# Mutational analysis of a nanobody designed against a Chryseolinea thioredoxin

The starting design was a nanobody (VHH) modelled against helices and neighbouring loops of the thiol reductase thioredoxin from Chryseolinea. All structures and outcomes described here were computed, and none was measured.

Target sequence: MGILQMTGSDIEIQFAEKVLLSKEPVLVEFYKNYSGLSFLAESLLQEFTDDFKDKVLFYKVNLDEYPFFERTYSILEIPTILLFKDGMVSGSVSGPFSKSLLVAAIFDKV

Starting nanobody sequence: QVQLQESGGGLVQAGGSLRLSCAASGRTFSILAIGWFRQAPGTEREFVAAIGWSSGSTYYADSVKGRFTISIDKAKNTVYLQMNSLKPEDTAVYYCAANARVEGGRIQTYWGQGTQVTVSS

The predicted pose of the binder on its target:
């Protein structure tokens, strides 16, 4: 139900299996250490996941540990949340946001 | 499939009110969230409001906060949008949209056909 941190030397395989090949929509938060905005976004996401009964999968990825993702997905602001559907990015929100801004960015992309 | 049917649109003077309804029907399905988008001619479709089906949490675009109220009646599979203090810039086709799963399927976004709201000055 909650947000699962994706980590390990096999992260690219995990990401492919859990995010890109998922049959359900997947939200991924990309964050960095010691970012106040990332901390606030995670708190909002935790409340958001509590509002939905295990119908949307949530992961988080640390860009300080896995900077490859920053280039791959052209991440320009921290934090960034991407919605994946059928292996493709279908929605995004970056920087400071409210729960309403998150919903506005992803609702019709599911 | 989930069918969404909007009603309640029409012509109203600025400062007036309208209440939109959207009823969901179809084979066995579950709704995750349901809400409203709108589109005026020559513009992109924009988010208006949404409500989480289980939680009742509400979400509003900044442009409508304080004027519009979204609510649901779970027994009727219906979402409502109470629109008060209407302005000419609220003129648009309003679309109901739902994130829902049909039995055995995936979560998808389903759309209604739209209902016209016209606010005259």
């Amino acid at each position: 139900m909650g947000i699962l941190q994706m980590t390990g030397s096999d992260i690219e395989i995990q990401f492919a299996e859990k995010v890109l090949l998922s049959k359900e929509p997947v939200l991924v938060e990309f964050y960095k250490n010691y970012s106040g905005l990332s901390f606030l976004a995670e708190s909002l996401l935790q409340e958001f996941t509590d509002d939905f009964k295990d119908k949307v999968l949530f992961y988080k990825v640390n860009l300080d540990e896995y900077p490859f993702f920053e280039r791959t997905y052209s991440i320009l602001e921290i934090p960034t949340i991407l919605l994946f559907k059928d292996g493709m990015v279908s929605g995004s929100v970056s920087g400071p946001f409210s729960k309403s801004l998150l919903v506005a960015a992803i609702f019709d992309k599911v | 499939q989930v069918q969404l049917q909007e009603s309640g649109g029409g012509l109203v003077q600025a400062g007036g009110s309208l209440r939109l309804s959207c009823a969901a029907s179809g084979r066995t399905f579950s709704i995750l969230a349901i809400g409203w988008f709108r589109q005026a001619p020559g513009t992109e479709r924009e988010f208006v409001a949404a409500i989480g089906w289980s939680s009742g949490s509400t979400y509003y675009a900044d442009s409508v906060k304080g004027r519009f109220t979204i609510s649901i009646d779970k027994a009727k599979n219906t979402v409502y949008l109470q629109m008060n203090s209407l302005k000419p810039e609220d003129t648009a086709v309003y679309y109901c949209a739902a994130n829902a799963r049909v039995e055995g399927g995936r979560i998808q976004t389903y759309w209604g056909q739209g209902t016209q709201v016209t606010v005259s000055s």

Residues are numbered sequentially along each chain, not by an antibody scheme. Binder A33, F37, A50 and N99 surrounded target F107, while binder L32 and A33 met target F52. In CDR2, Y59 lay along target K99, S100 and V103 and hydrogen-bonded to target D51. In CDR3, I107 rested against target P25, K55 and V110, and R101 and R106 formed salt bridges with target E24 and D86, respectively.

Each variant was built on and compared with the best design so far, termed the reference.

## 1. Y59I and N99T

The variant carrying Y59I and N99T scored far below the reference, the starting design. It could not be placed reliably on the target. Isoleucine lacks the hydroxyl that bonded to target D51, and threonine may have been too short to reach the backbone of target F107.

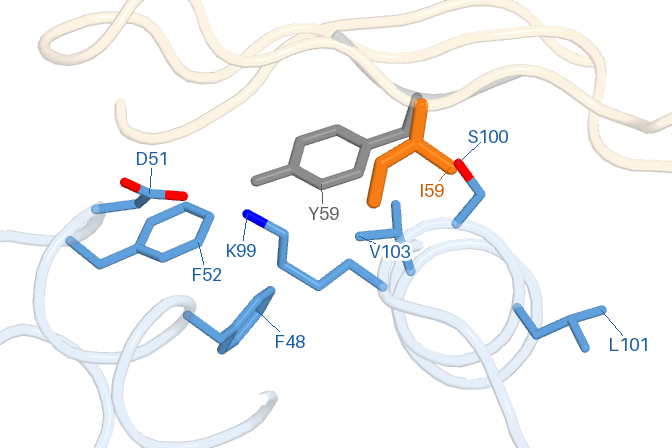
Y59I overlaid on the earlier pose near target D51, K99 and V103, with the old side chain gray, the new one orange and target residues blue. Throughout, dashed lines are the polar contacts of just the one model drawn; the text goes by what most predictions agree on, which may be fewer bonds.

## 2. A97V and T109M

A97V with T109M also scored far below the reference, and its pose was uncertain. Binder A97 had only grazed target F107, whereas T109 had hydrogen-bonded to the backbone of target V110. Methionine has no hydroxyl for such a bond, a possible cause of the decline.

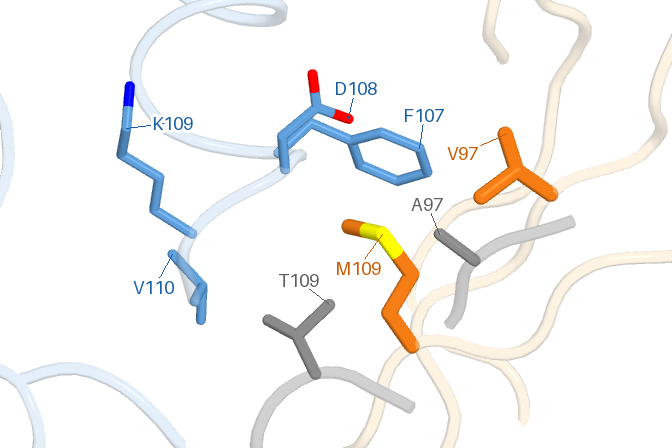
T109M and A97V beside target F107, D108 and V110.

## 3. Y59S and I107V

Combining Y59S and I107V gave a score far below the reference. No dependable pose emerged. Both mutations shortened side chains, probably reducing coverage of target V103 on the CDR2 side and of target P25 and V110 on the CDR3 side.

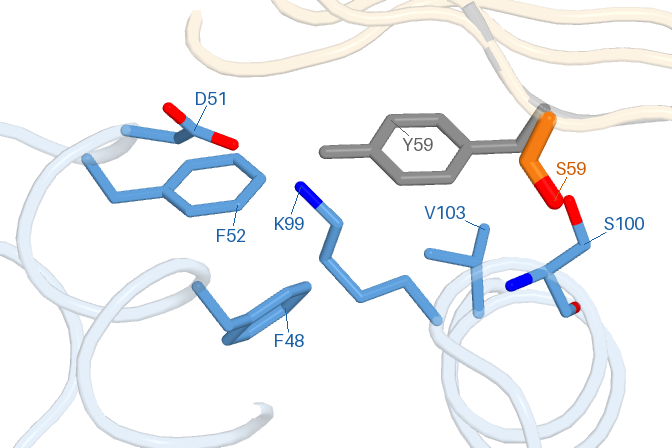
Y59S overlaid on the earlier pose near target D51, K99 and V103.

## 4. A33M and A50M

With A33M and A50M, the design scored far below the reference and lacked a credible pose. Both alanines had already touched target F107, so two long methionines may have crowded that ring.

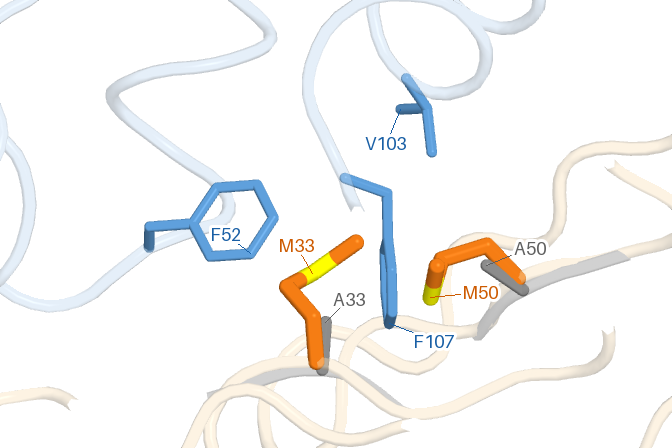
A33M and A50M overlaid on the earlier pose near target F52, V103 and F107.

## 5. Y59L, N99S and I107T

The triple variant Y59L, N99S and I107T scored far below the reference. Its placement was unresolved. Leucine could not keep the bond to target D51, serine shortened the reach toward target F107, and threonine brought polarity to the largely nonpolar contact with target P25 and V110. Any of these could have contributed.

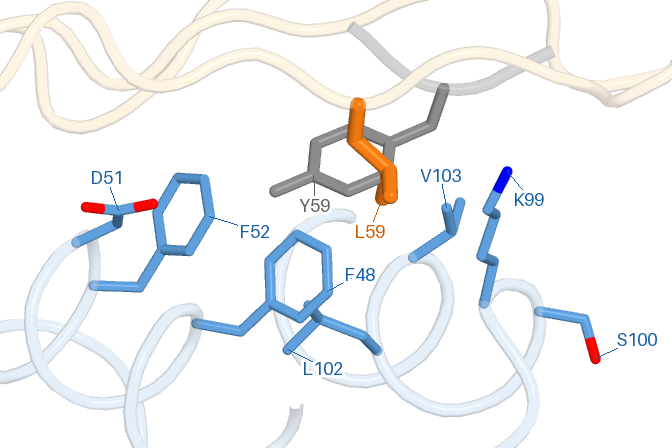
Y59L beside target F48, D51, K99 and V103.

## 6. A33S, I34V and Y59F

A33S, I34V and Y59F together scored far below the reference, with no trustworthy pose. Phenylalanine kept the ring but lost the hydroxyl that bonded to target D51, while serine added a polar group beside target F52 and F107. Binder I34 had made little contact, and the three effects could not be separated.

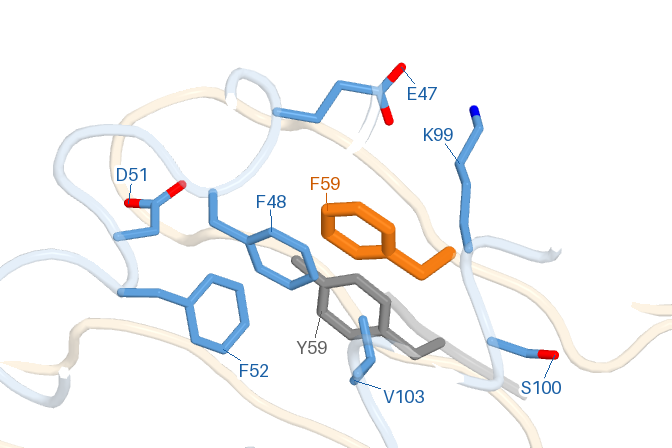
Y59F beside target F48, D51, K99 and V103.

## 7. S57T and R106G

The S57T and R106G variant scored far below the reference. Binder T57 remained peripheral, but G106 lost the arginine's salt bridge with target D86 and its hydrogen bond to the backbone of target K23.

Elsewhere, binder L32, N99 and R101 lost contacts with target K55, V110 and E24, respectively. A new hydrogen bond from binder N99 to target K55 and a contact between binder I107 and target D54 apparently did not compensate. The arginine may have anchored CDR3.

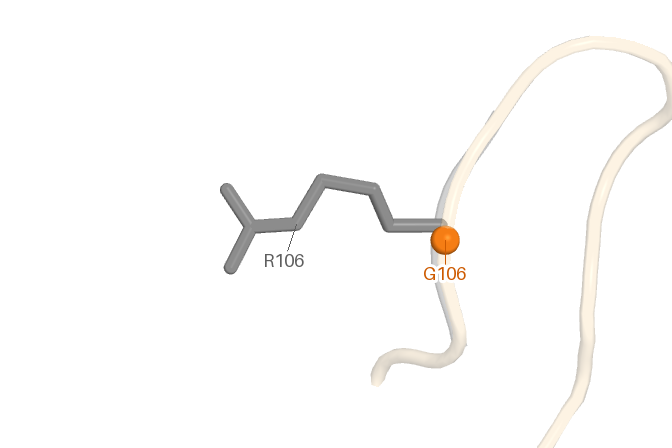
R106G with the old binder overlaid on the new pose, and no target residue close enough to be drawn.

## 8. L32S, Y59W and A97V

The variant with L32S, Y59W and A97V scored above the reference and replaced it. Binder S32 kept its contact with target F52 and added hydrogen bonds to target K55 and the backbone of D51. A small polar residue plausibly suited this edge of the aromatic patch.

Binder W59 gave up the tyrosine's bond to target D51 and its contact with S100, but its larger ring reached target E47 and F48 while retaining K99 and V103. Binder V97 pressed against target F107, which alanine had only grazed. Its presence here suggested that T109M was the likelier liability in variant 2.

Binder S30 also gained a hydrogen bond to target K55, binder S54 a backbone bond to target D51, and binder F47 a contact with target F107. No single mutation could be credited, and all three were carried forward.

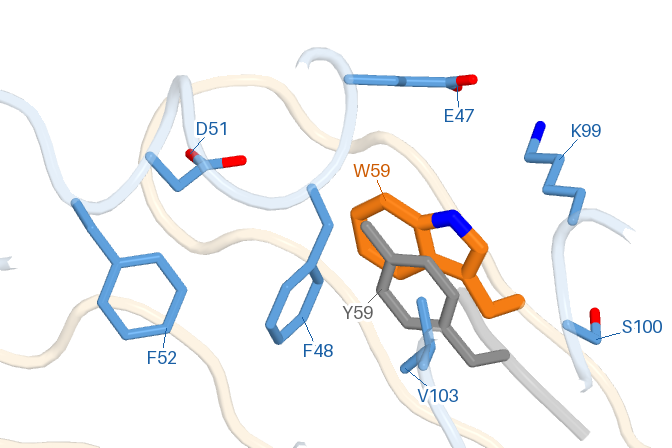
Y59W beside target E47, F48, K99 and V103.

## 9. A33L and G52V

A33L and G52V scored far below the new reference, leaving the pose undetermined. Leucine added bulk where alanine already met target F52 and F107. Binder G52 had scarcely contacted target D51, but valine may have disturbed the adjoining CDR2 backbone that bonded to it.

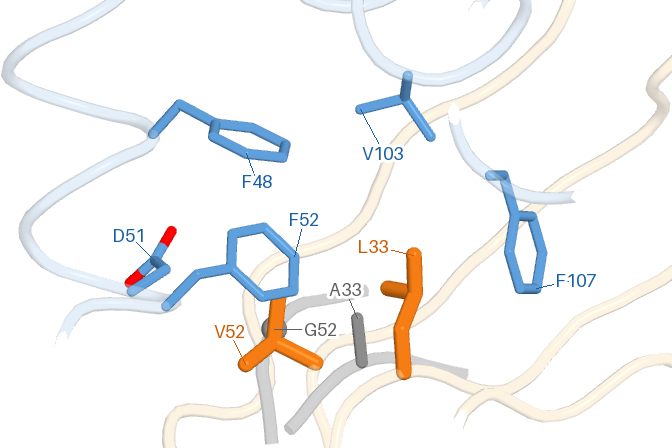
A33L and G52V beside target D51, F52 and F107.

## 10. A33G, N99S and R101K

Introducing A33G, N99S and R101K put the score far below the reference. The complex was not modelled reliably. The first two mutations removed atoms facing target F52 and F107, possibly loosening the core. Lysine kept the charge of binder R101, which had paired with target E24.

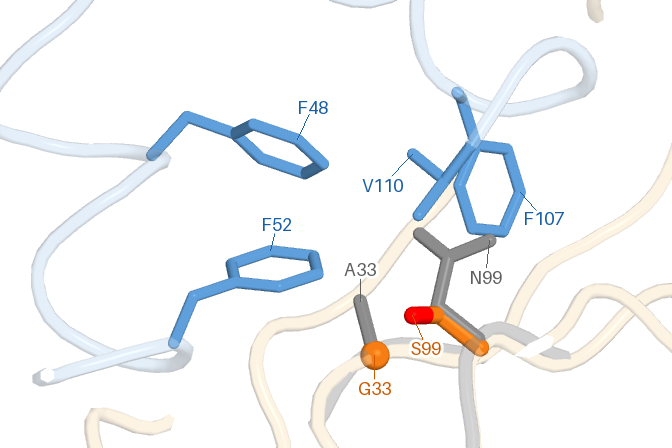
N99S and A33G overlaid on the earlier pose near target F52, F107 and V110.

## 11. A50P, G52S and S57I

The CDR2 mutations A50P, G52S and S57I scored far below the reference and yielded no convincing pose. Binder A50 had contacted target F107, while the other two positions were marginal. Proline and the loss of glycine both restrict the backbone, so CDR2 may have been distorted.

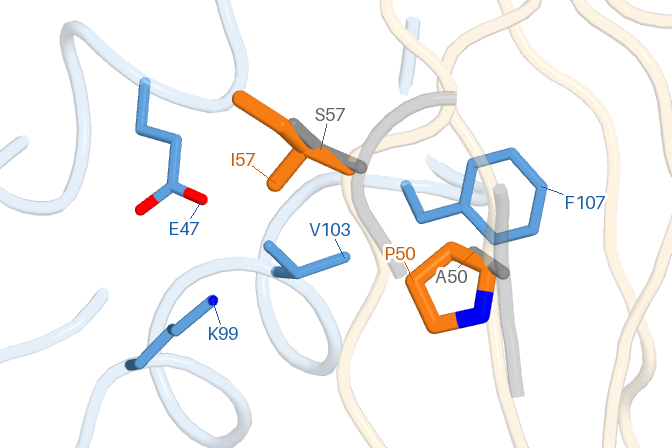
A50P and S57I overlaid on the earlier pose near target E47, K99, V103 and F107.

## 12. S54G, N99E and I107S

A score far below the reference followed from S54G, N99E and I107S. The pose was again uncertain. Glutamate introduced a charge beside target F52, F107 and V110, and serine removed much of the nonpolar surface that had met target P25. Glycine could in principle have kept the backbone bond from binder position 54 to target D51.

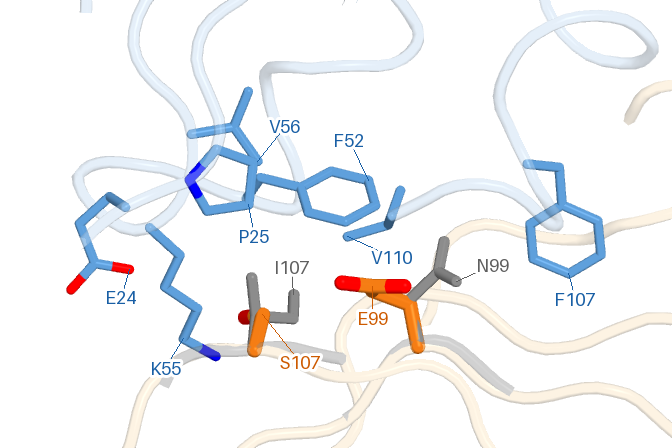
N99E and I107S overlaid on the earlier pose near target P25, F52, F107 and V110.

## 13. G52Y and I107V

G52Y paired with I107V scored far below the reference and could not be positioned with confidence. Tyrosine may have been too large for the glycine site near target D51. Valine also trimmed a side chain that had spanned target P25, F52, K55 and V110.

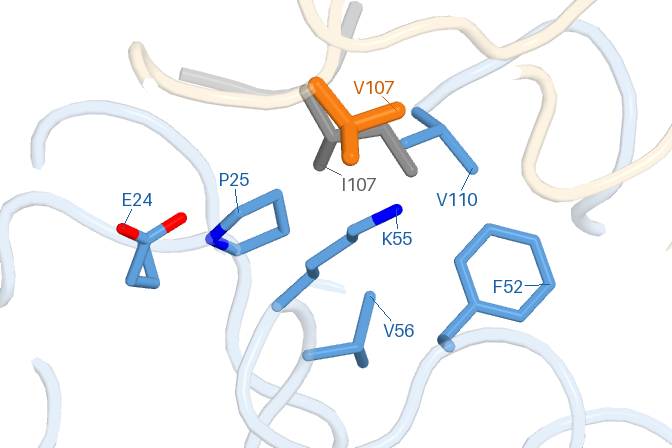
I107V overlaid on the earlier pose near target P25, F52, K55 and V110.

## 14. G52N and N99D

The G52N and N99D variant scored far below the reference, without a reliable pose. Aspartate resembles asparagine in shape but lacks the amide donor that presumably bonded to the backbone of target F107. Replacing the glycine near target D51 was an equally possible cause.

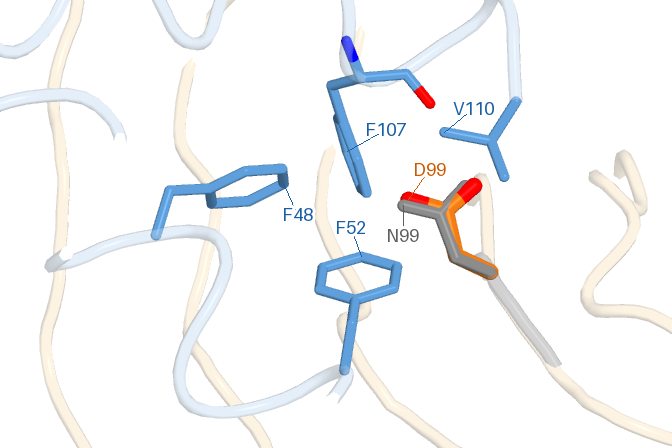
N99D overlaid on the earlier pose near target F52, F107 and V110.

## 15. W59Y and N99A

Reverting W59Y while adding N99A scored far below the reference. Binder Y59 regained its hydrogen bond to target D51 but lost target E47 and F48. Binder A99 still touched target F52 and F107, yet lost V110 and the bond to the F107 backbone.

The backbone bond between binder T109 and target V110 also disappeared, as did the contact of binder F47 with target F107. Nonpolar contact at position 99 therefore seemed an incomplete substitute for asparagine, although the reversion may have shared responsibility.

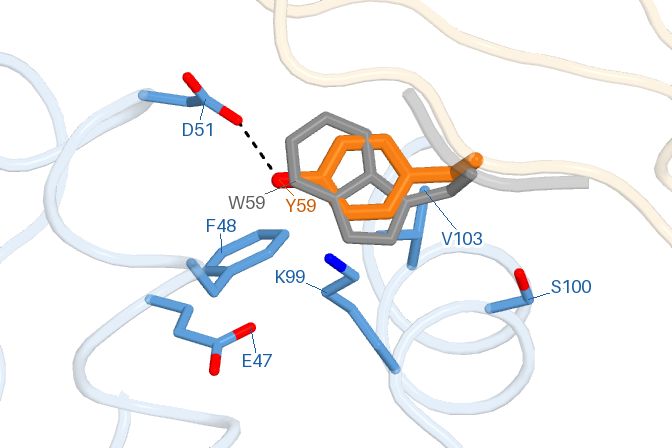
W59Y beside target E47, F48, D51 and V103.

## 16. G52K and I107L

With G52K and I107L, the score fell far below the reference. No pose was well supported. Lysine might have complemented target D51, but it placed a long chain at the glycine site. Leucine kept the size of isoleucine, though its different branching may have fitted target P25 and V110 less well.

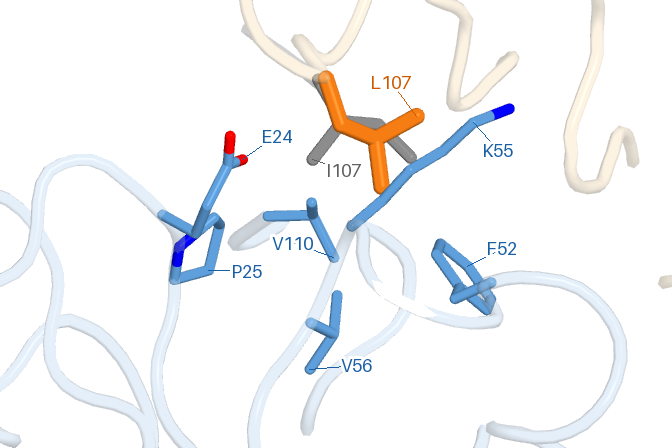
I107L overlaid on the earlier pose near target P25, F52, K55 and V110.

## 17. I34L and R101K

I34L with R101K scored above the reference, and both mutations were carried forward. Binder L34, like isoleucine, only brushed target F107. Binder K101 stayed against target K55 but lost the salt bridge with target E24, and binder F47 lost its contact with target F107.

These contacts did not explain the gain. The result did indicate that the E24 bridge was dispensable, and that R101K was unlikely to have been the main problem in variant 10.

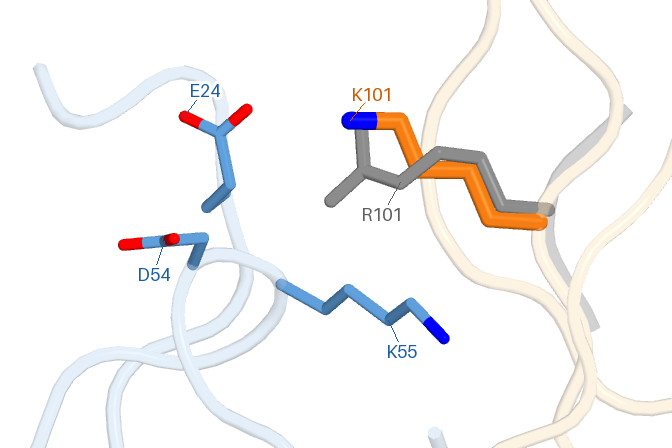
R101K beside target E24, D54 and K55.

## 18. I31Y and N99Y

The variant bearing I31Y and N99Y scored far below the updated reference, and its placement was unreliable. Binder I31 had only skimmed target K55. At position 99, a bulky ring probably could not reproduce the fit of asparagine among target F52, F107 and V110, or its bond to the F107 backbone.

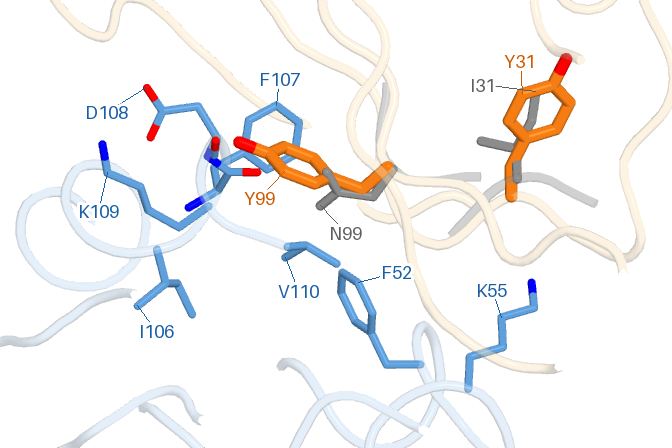
N99Y and I31Y overlaid on the earlier pose near target F52, K55, F107 and V110.

## 19. A33V, L34Y and R106W

A33V, L34Y and R106W scored far below the reference. The pose shifted, although binder V33 still met target F52 and F107, and Y34 remained marginal. Binder W106 lay against target K23 and E24 but lost both the D86 salt bridge and the bond to the K23 backbone. As in variant 7, this suggested that the arginine's polar contacts mattered.

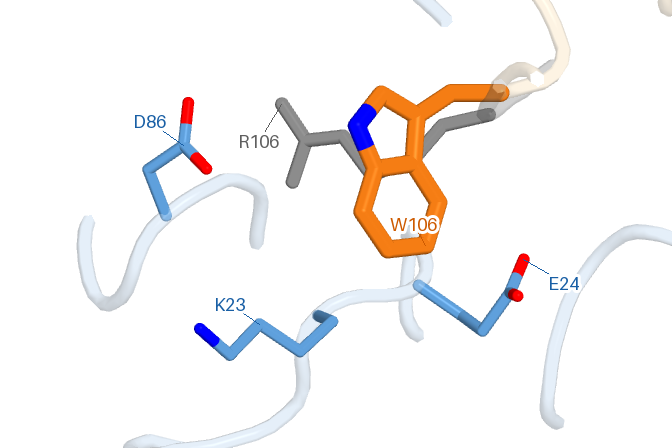
R106W beside target K23, E24 and D86.

## Final design and target preferences

The best design was variant 17, which carried L32S, I34L, Y59W, A97V and R101K. It scored far above the starting design, and its interface was predicted with confidence.

Final nanobody sequence: QVQLQESGGGLVQAGGSLRLSCAASGRTFSISALGWFRQAPGTEREFVAAIGWSSGSTWYADSVKGRFTISIDKAKNTVYLQMNSLKPEDTAVYYCVANAKVEGGRIQTYWGQGTQVTVSS

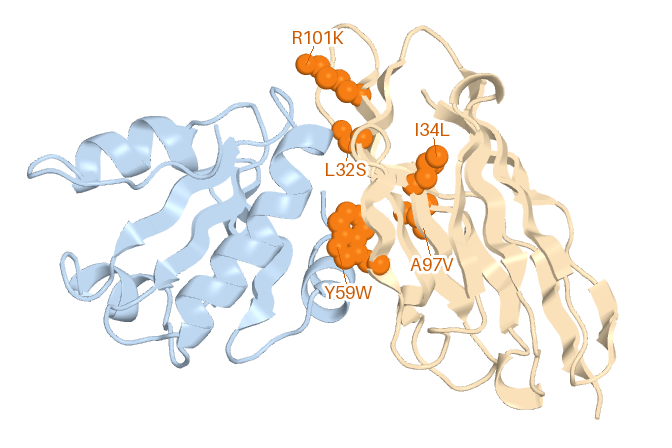
The final complex, with the target pale blue, the binder pale orange and side chains that differ from the start shown as orange spheres.

The predictions favored a close fit around target F52 and F107, with small binder A33 and A50, nonpolar V97, and an N99 amide bonding to the F107 backbone. Binder I107 covered target P25, F52, V56 and V110, while the broad ring of W59 covered target F48, K99 and V103. Framework residues F37, F47 and W111 extended this surface.

Around that core, the models favored polar partners. Binder S30 and S32 bonded to target K55, and binder S32, W53, S54 and S55 to target D51. Binder T109 bonded to the backbone of target V110, while binder R106 and R45 paired with target D86 and D108, respectively.

The predictions disfavored replacing binder A33, A50, G52, N99, R106, I107 or T109, and placing anything smaller than tryptophan at position 59. In chemical terms, that meant avoiding large side chains or buried charge beside the target's aromatic rings, and preserving the CDR2 glycine and the bonds to the target backbone. Because every variant combined mutations, these preferences remained inferences about individual positions.